# A minibinder on the helices and strands of a DUF1367 family protein

The surface that this 66-residue minibinder covers on its target, a DUF1367 family protein, combines hydrophobic patches on helices, a long loop, and a pair of strands bearing arginines. The binder meets it with two helices and two strands of its own.

Target sequence: MKLYVRKVQGGVLVPDNDETAEWLQKVKNGEALAAEITRPRNYKFFKKMFALARVCFDYFVEQYDTGLEYKGMKAQPSFERFRKDMTILAGHYDATYDINGRVRLEAKSWSWANCSEEEQQQIYSDFINVALKKVFRMSVSEEQLRKMVDDILAFA

Starting binder sequence: MTKLERTREIAAASGSLLFFEFGMELLESGLYDVEFEFEPVPNSESDDPNAPYIALDVYLRPRANR

Folding the sequences together gives this model.
């Protein structure tokens, strides 16, 4: 699990997302922690990639909320599965074999540990193309979609 | 209702419609046999065991006899 912090005045590190804040709430006051802290090369762009996926997901699921059940479980949209599915549709996947010899496509990771800056830019561009065609059905331009994402990040 | 039609409905309700359609394109290409399976996935935003996400998995076999 990777946690994200930002420096504030006084040399203090604070959580930079809700997951980090929640993890730290489980740590007792005065507990010593060992940390390796690096400057992520692509953190701002990484946030941008997730903002794009969120915009697409929120728009897409508004079209298909039906309340259906499967084997007694209510079907619910998953943001993480949608993001991974879109990454596969964008052409960014690994092929793996299961024990029965079937091929499963697995979305490539977006993290800088597994993905160069150039790969992240390529995934972002390809994701946009899939979104324009399949999510928005050409109702918005690429410029409009990129602006929607940038606007969300400016207010976050 | 056919099995594929039911699969499509569940995929749509679970947010996986685009992935289902991708699997159908591969099937219709004639290059792959395609199997659709659903699995419950833990819902990180809920402790309710009756509220998992339902994920669509797509499995392929290349058709060997071309």
């Amino acid at each position: 699990m990777k946690l994200y912090v930002r420096k504030v005045q006084g040399g203090v590190l604070v959580p930079d997302n809700d997951e980090t804040a929640e993890w730290l709430q489980k740590v007792k006051n005065g507990e010593a922690l060992a940390a390796e802290i690096t400057r992520p090369r692509n953190y701002k762009f990484f946030k941008k990639m997730f903002a794009l996926a969120r915009v697409c997901f929120d728009y897409f699921v508004e079209q298909y909320d039906t309340g259906l059940e499967y084997k007694g479980m209510k079907a619910q949209p998953s943001f993480e599965r949608f993001r991974k599915d879109m990454t596969i549709l964008a052409g960014h996947y690994d092929a793996t074999y299961d024990i029965n010899g079937r091929v499963r496509l697995e979305a490539k990771s977006w993290s800088w540990a597994n993905c160069s800056e150039e790969e992240q830019q390529q995934i972002y561009s390809d994701f946009i193309n899939v979104a324009l065609k399949k999510v928005f059905r050409m109702s918005v331009s690429e410029e409009q979609l990129r602006k929607m994402v940038d606007d969300i990040l400016a207010f976050a | 209702m056919t099995k594929l039609e039911r699969t499509r409905e569940i995929a749509a309700a679970s947010g996986s419609l685009l992935f289902f359609e991708f699997g159908m394109e591969l099937l219709e290409s004639g290059l792959y046999d395609v199997e659709f399976e659903f699995e419950p996935v833990p819902n990180s935003e809920s402790d309710d065991p009756n509220a998992p996400y339902i994920a669509l998995d797509v499995y392929l076999r290349p058709r060997a006899n071309r």

All structures and binding effects described here come from calculation rather than experiment. Each step mutates the parent sequence, meaning the best design so far, and is compared with it. Mutations always refer to the binder.

## The second strand, the preceding loop and the second helix

The first step, Asp57Asn, leaves predicted binding unchanged. Asp57, in the binder's second strand, forms salt bridges with target Arg81 and Arg104, whereas the neutral amide only grazes them. These charge pairs appear dispensable, perhaps because exposed salt bridges gain little over contact with water. The starting sequence remains the parent.

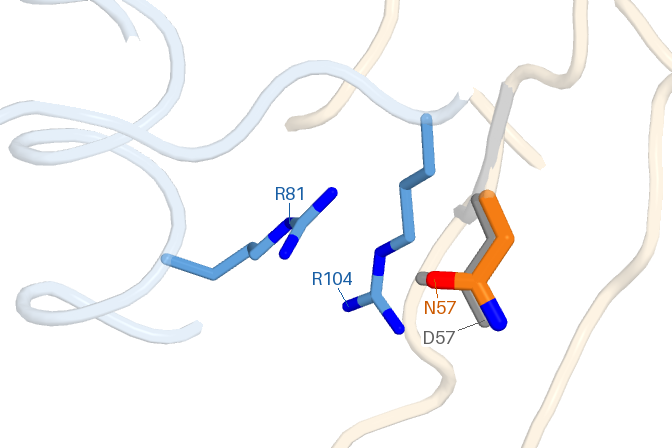
Asp57Asn beside target Arg81 and Arg104, with the old side chain in gray, the new one in orange and target residues in blue. Here and below, any dashes link polar atoms that lie close in one sampled model; the description keeps to bonds found in a majority of the models.

With Asp47Ala, in the loop between the binder's strands, predicted affinity increases. Neither residue makes a steady contact with the target at this stage. Elsewhere, binder Ala12 leaves target Tyr64, and binder Asn43 loses its hydrogen bond to target Gln76. The contacts do not explain the gain, although removing a charge may change how the loop settles. Ala47 is carried forward.

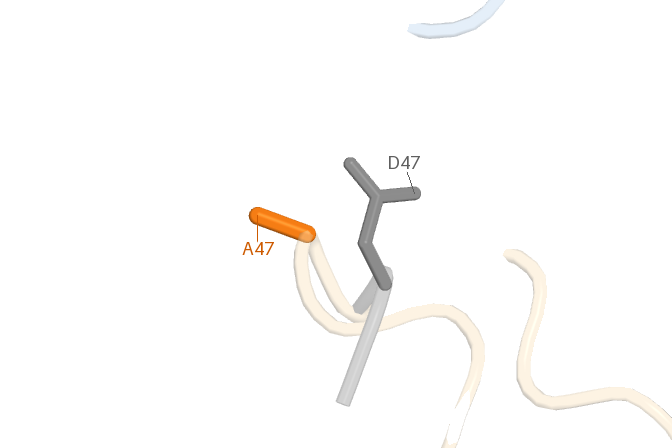
Asp47Ala, with the old binder laid onto the new pose and no target residue close enough to be drawn.

The pair Ser16Gln/Asp57Asn is favored by the calculation. Ser16, in the second helix, hardly reaches target Asp85, but the longer glutamine hydrogen-bonds to it and lies against target Arg81. Asn57 replaces the aspartate's salt bridges with a hydrogen bond to Arg81. Since Asp57Asn alone made no difference earlier, glutamine is the likelier source of the gain, though it is not tested alone. Both mutations enter the parent sequence.

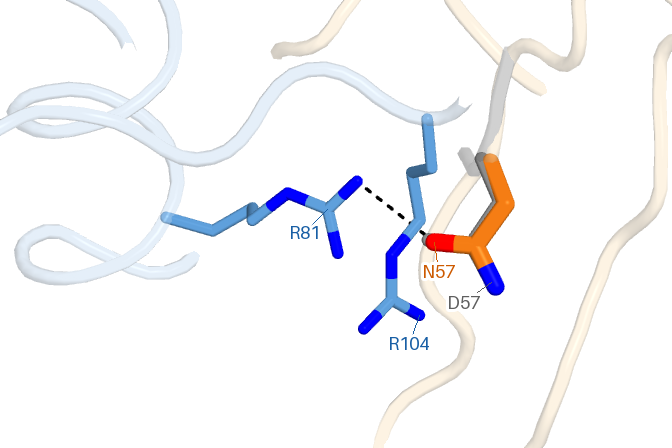
The Asp57Asn mutation of this pair, with target Arg81 and Arg104.

Ala55Gln/Leu60Ile, both in the second strand, produces no appreciable change in predicted binding. Gln55 rests against and hydrogen-bonds to target Arg81, which the alanine only brushed. Ile60 keeps the backbone hydrogen bond to target Val103 and adds contact with target Leu105. However, binder Gln16 loses its bond to Asp85, and binder Leu56 and Asn57 lose theirs to Arg81. Gains and losses may cancel, and neither mutation is kept.

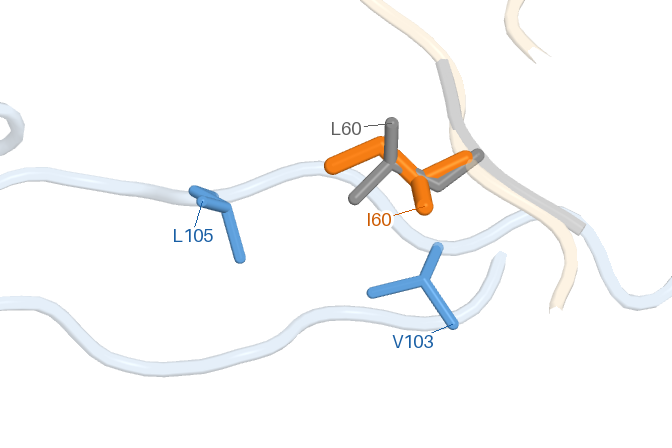
The Leu60Ile mutation of this pair, with target Val103 and Leu105.

Predicted binding is improved by Pro52Lys, at the beginning of the same strand. Proline sits against target Met73, while lysine makes only glancing contact, so the benefit is probably indirect. Binder Glu39 gains a salt bridge with target Arg104, Asn57 shifts its hydrogen bond from Arg81 to Arg104, and the Leu56 backbone releases Arg81. Removing the rigid proline ring may let the strands seat differently. Lys52 joins the parent sequence.

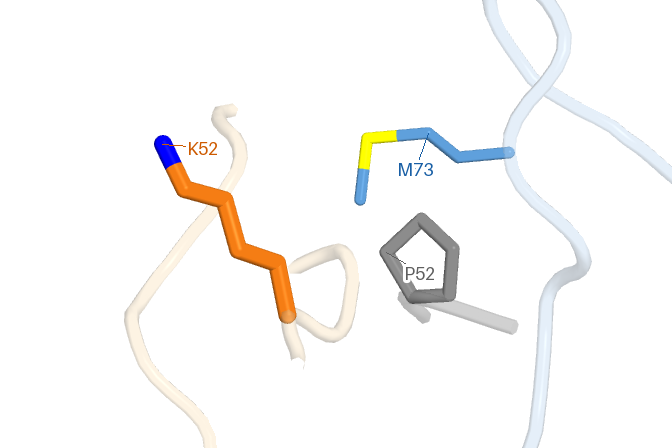
Pro52Lys beside target Met73.

Ser44Arg, in the binder's loop, is neither favored nor disfavored by the calculation. Serine touches target Met1 and hydrogen-bonds to target Glu80. Arginine keeps only the Met1 contact and forms no salt bridge with the glutamate, so a nearby opposite charge does not guarantee pairing. The Leu56 backbone bond to Arg81 returns, but Ser44 stays.

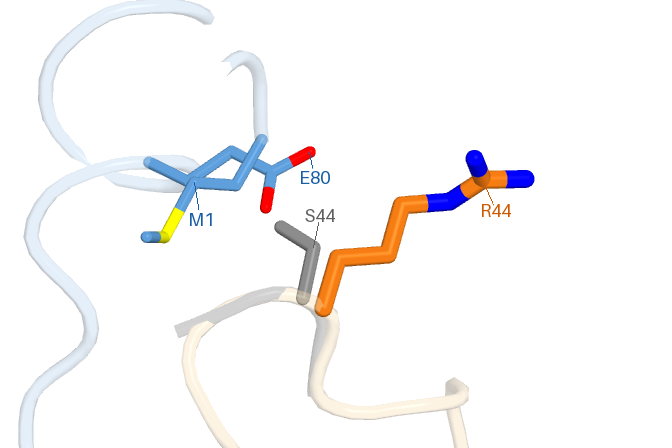
Ser44Arg with target Met1 and Glu80.

## The second helix against the target's helical face

Predicted affinity decreases sharply with Gln16Gly. Glycine has no side chain to lay against target Arg81 or hydrogen-bond to Asp85. The losses spread: binder Phe22 leaves target Ile88, Ala55 leaves Arg81, and the salt bridge from Glu39 to Arg104 opens. Glycine's flexibility may also destabilize the helix. The result supports a role for Gln16, which is retained.

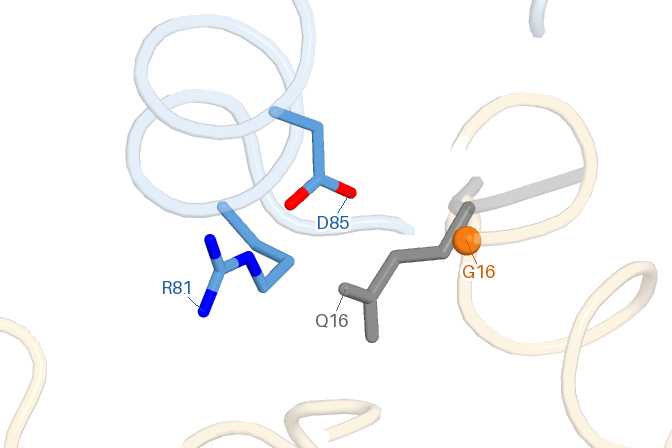
Gln16Gly with target Arg81 and Asp85.

Phe22Asn is strongly disfavored by the calculation. In the parent sequence, this ring on the second helix nestles against target Ile88, Leu89 and Leu105. The variant cannot be placed reliably on the target, so its contacts are unknown. A short polar amide would presumably cover this hydrophobic patch poorly and find no side-chain partner for hydrogen bonding. The mutation is discarded.

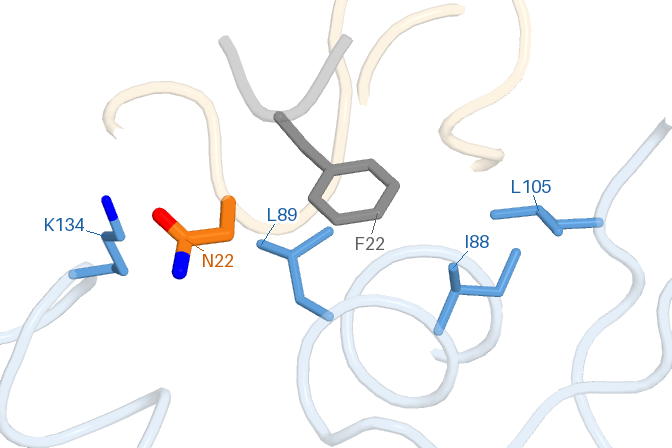
Phe22Asn, laid onto the earlier design's pose, with target Ile88, Leu89, Leu105 and Lys134.

For Phe22Met, predicted binding is essentially unchanged. Methionine reaches the same target residues, Ile88, Leu89 and Leu105. Taken with the asparagine result, this suggests that the patch needs a sizeable nonpolar side chain, which need not be aromatic. The parent sequence keeps Phe22.

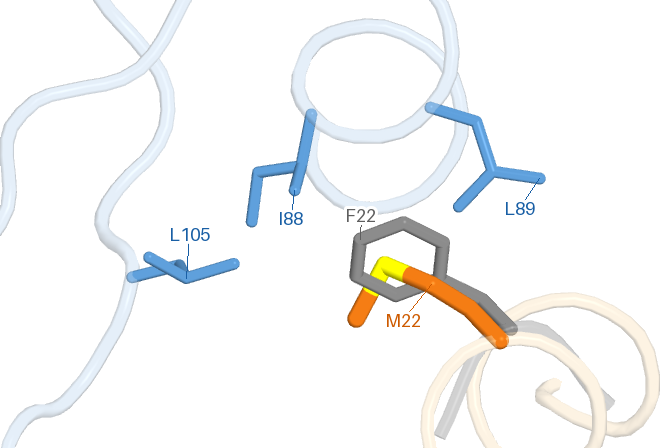
Phe22Met against target Ile88, Leu89 and Leu105.

## Around target Arg102 and the first helix

Arg61Leu, at the end of the second strand, leaves predicted affinity where it was. Arginine hydrogen-bonds to the backbone of target Asn100 and lies along target Arg102, bringing like charges together. Leucine preserves the contact with Arg102 while removing both the bond and the repulsion, which may offset each other. It is not adopted.

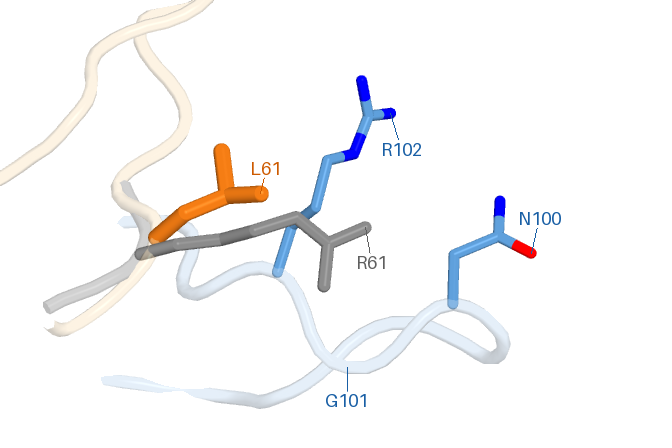
Arg61Leu with target Asn100, Gly101 and Arg102.

Predicted binding is greatly reduced by Ala13Ser/Arg61Phe. Ala13, in the first helix, normally tucks against target Thr66 and Leu68, while Arg61 engages Asn100 and Arg102. No trustworthy arrangement of the complex emerges for the variant. A hydroxyl may suit the snug alanine site poorly, or a ring may crowd position 61. The tolerance of Leu61 argues against loss of arginine as the sole cause, but the mutations cannot be separated, and both are dropped.

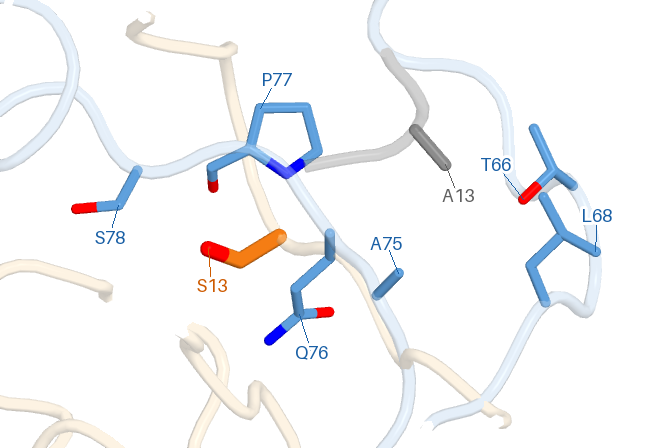
The Ala13Ser mutation of this pair, laid onto the earlier design's pose, with target Thr66, Leu68 and Ala75 through Ser78.

The calculation is indifferent to Glu35Tyr, in the first strand. A salt bridge with target Arg102 gives way to a ring resting against that arginine, and binder Tyr59 gains contact with target Asp98. Arginine can partner aromatic rings as well as carboxylates, which may explain the even exchange. Glu35 remains.

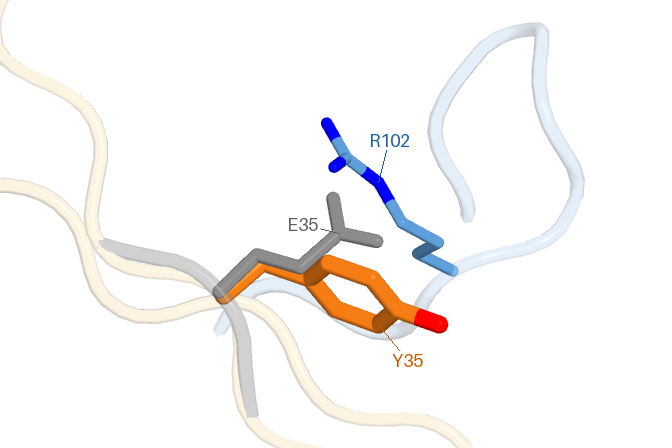
Glu35Tyr beside target Arg102.

## The binder's loop and first helix

Ala47Val/Lys52Glu has no clear effect on predicted binding. In the current parent sequence, Ala47 lies against target Trp23 and Lys26, and valine does the same. Lys52 skims target Met73, whereas glutamate skims target Gln76. Tolerance of this charge reversal suggests that the earlier gain at position 52 owed more to losing proline than to adding a positive charge. Neither mutation is carried forward.

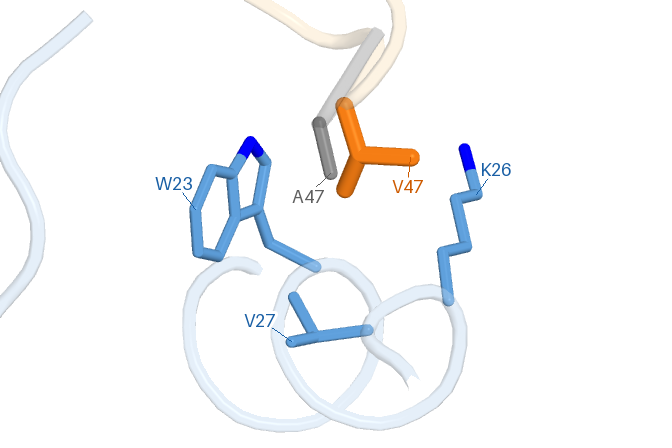
The Ala47Val mutation of this pair, with target Trp23, Lys26 and Val27.

Predicted affinity holds steady with Glu9Asn, in the first helix. Glutamate leans on target Leu68, which the shorter asparagine scarcely reaches. Binder Phe38 gains a backbone hydrogen bond to target Tyr70, while the contacts of Phe22 with Ile88 and Glu39 with Arg104 lapse. Position 9 appears peripheral, and the parent sequence stands.

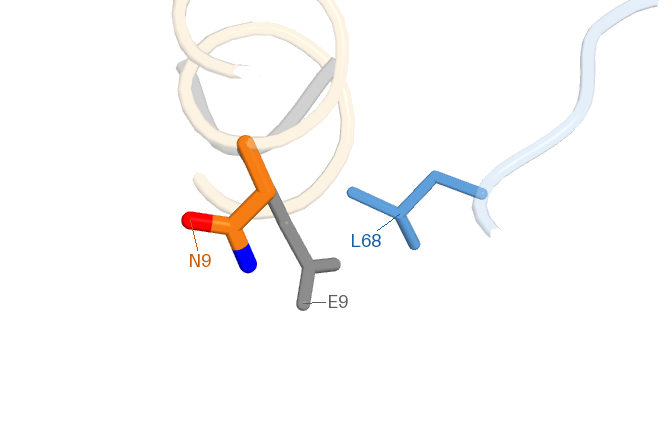
Glu9Asn beside target Leu68.

## The strands facing the target's arginines

Glu37Lys, in the first strand, leaves predicted binding about the same. It replaces a salt bridge to target Arg102 with a nearby like charge, and Glu39 also loses Arg104. Hydrogen bonds from binder Leu56 and Asn57 to Arg81 reappear and might compensate, or the flexible lysine may be screened by water. The mutation is not retained.

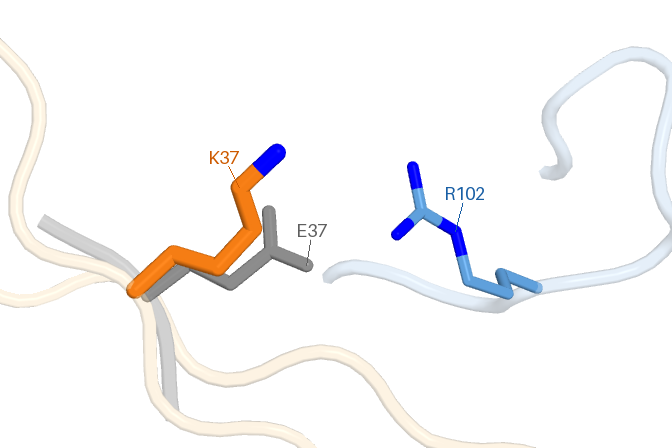
Glu37Lys near target Arg102.

Nor does predicted affinity shift appreciably with Glu37Leu. Leucine makes only marginal contact with target Arg102, and both Glu39 and Asn57 disengage from Arg104 as the bonds to Arg81 return. Acidic, basic and nonpolar residues thus fare alike here, implying that the salt bridge contributes little. Glu37 stays.

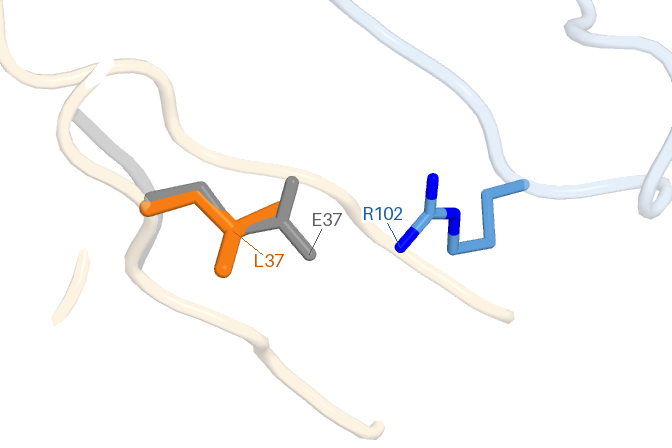
Glu37Leu near target Arg102.

With Ala55Gly, in the second strand, predicted binding is likewise unchanged. Removing the methyl group nearly abolishes this position's contact with target Arg81, and binder Ala13 leaves target Thr66. Meanwhile, binder Glu45 gains a salt bridge with target Arg54, and Asn43 hydrogen-bonds to the backbone of target Pro77. The methyl contact seems expendable, but glycine offers no predicted advantage and is not kept.

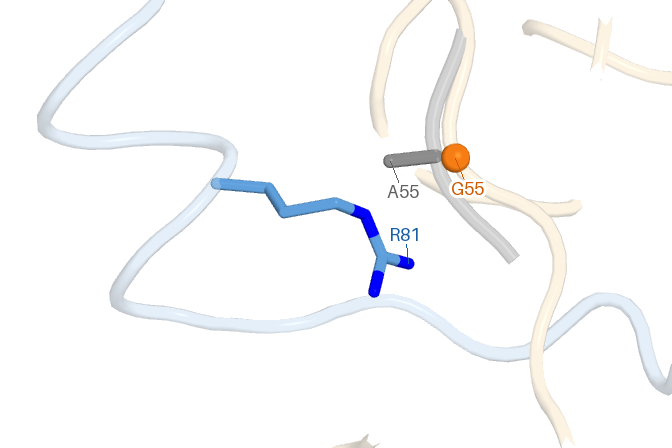
Ala55Gly beside target Arg81.

## The interface as a whole

The best design carries Ser16Gln/Asp47Ala/Pro52Lys/Asp57Asn. Its predicted binding is greatly improved over the start, and its interface is modelled with confidence.

Final binder sequence: MTKLERTREIAAASGQLLFFEFGMELLESGLYDVEFEFEPVPNSESADPNAKYIALNVYLRPRANR

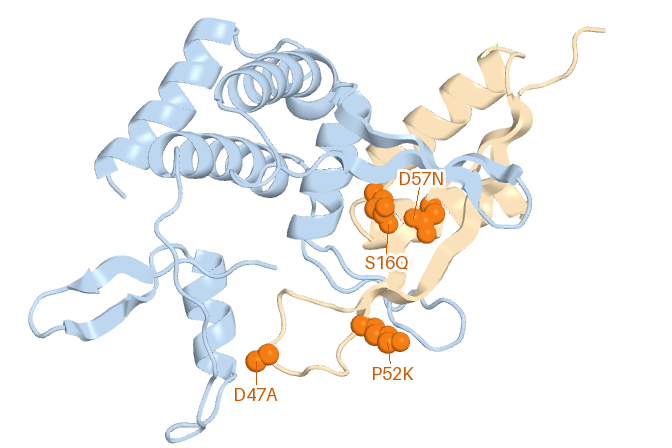
The final complex, with the target in pale blue, the binder in pale orange and side chains that differ from the start as orange spheres.

The predictions favor an interface anchored by the binder's second helix. Position 22 calls for a large hydrophobic side chain, phenylalanine or methionine, against target Ile88, Leu89 and Leu105. Position 16 is best served, among the residues tried, by glutamine, which spans target Arg81 and Asp85. Binder Leu18 and Phe19 extend this face and the backbone of position 60 pairs with target Val103, though their importance is untested.

Around the loop, the calculation prefers alanine to aspartate at 47 and lysine to proline at 52, with valine and glutamate tolerated together in their place. Individual salt bridges from positions 35, 37 and 57 to the target's arginines appear optional. The changes to avoid, on these predictions, are glycine at 16, a small polar residue such as asparagine at 22, and serine at 13 combined with phenylalanine at 61.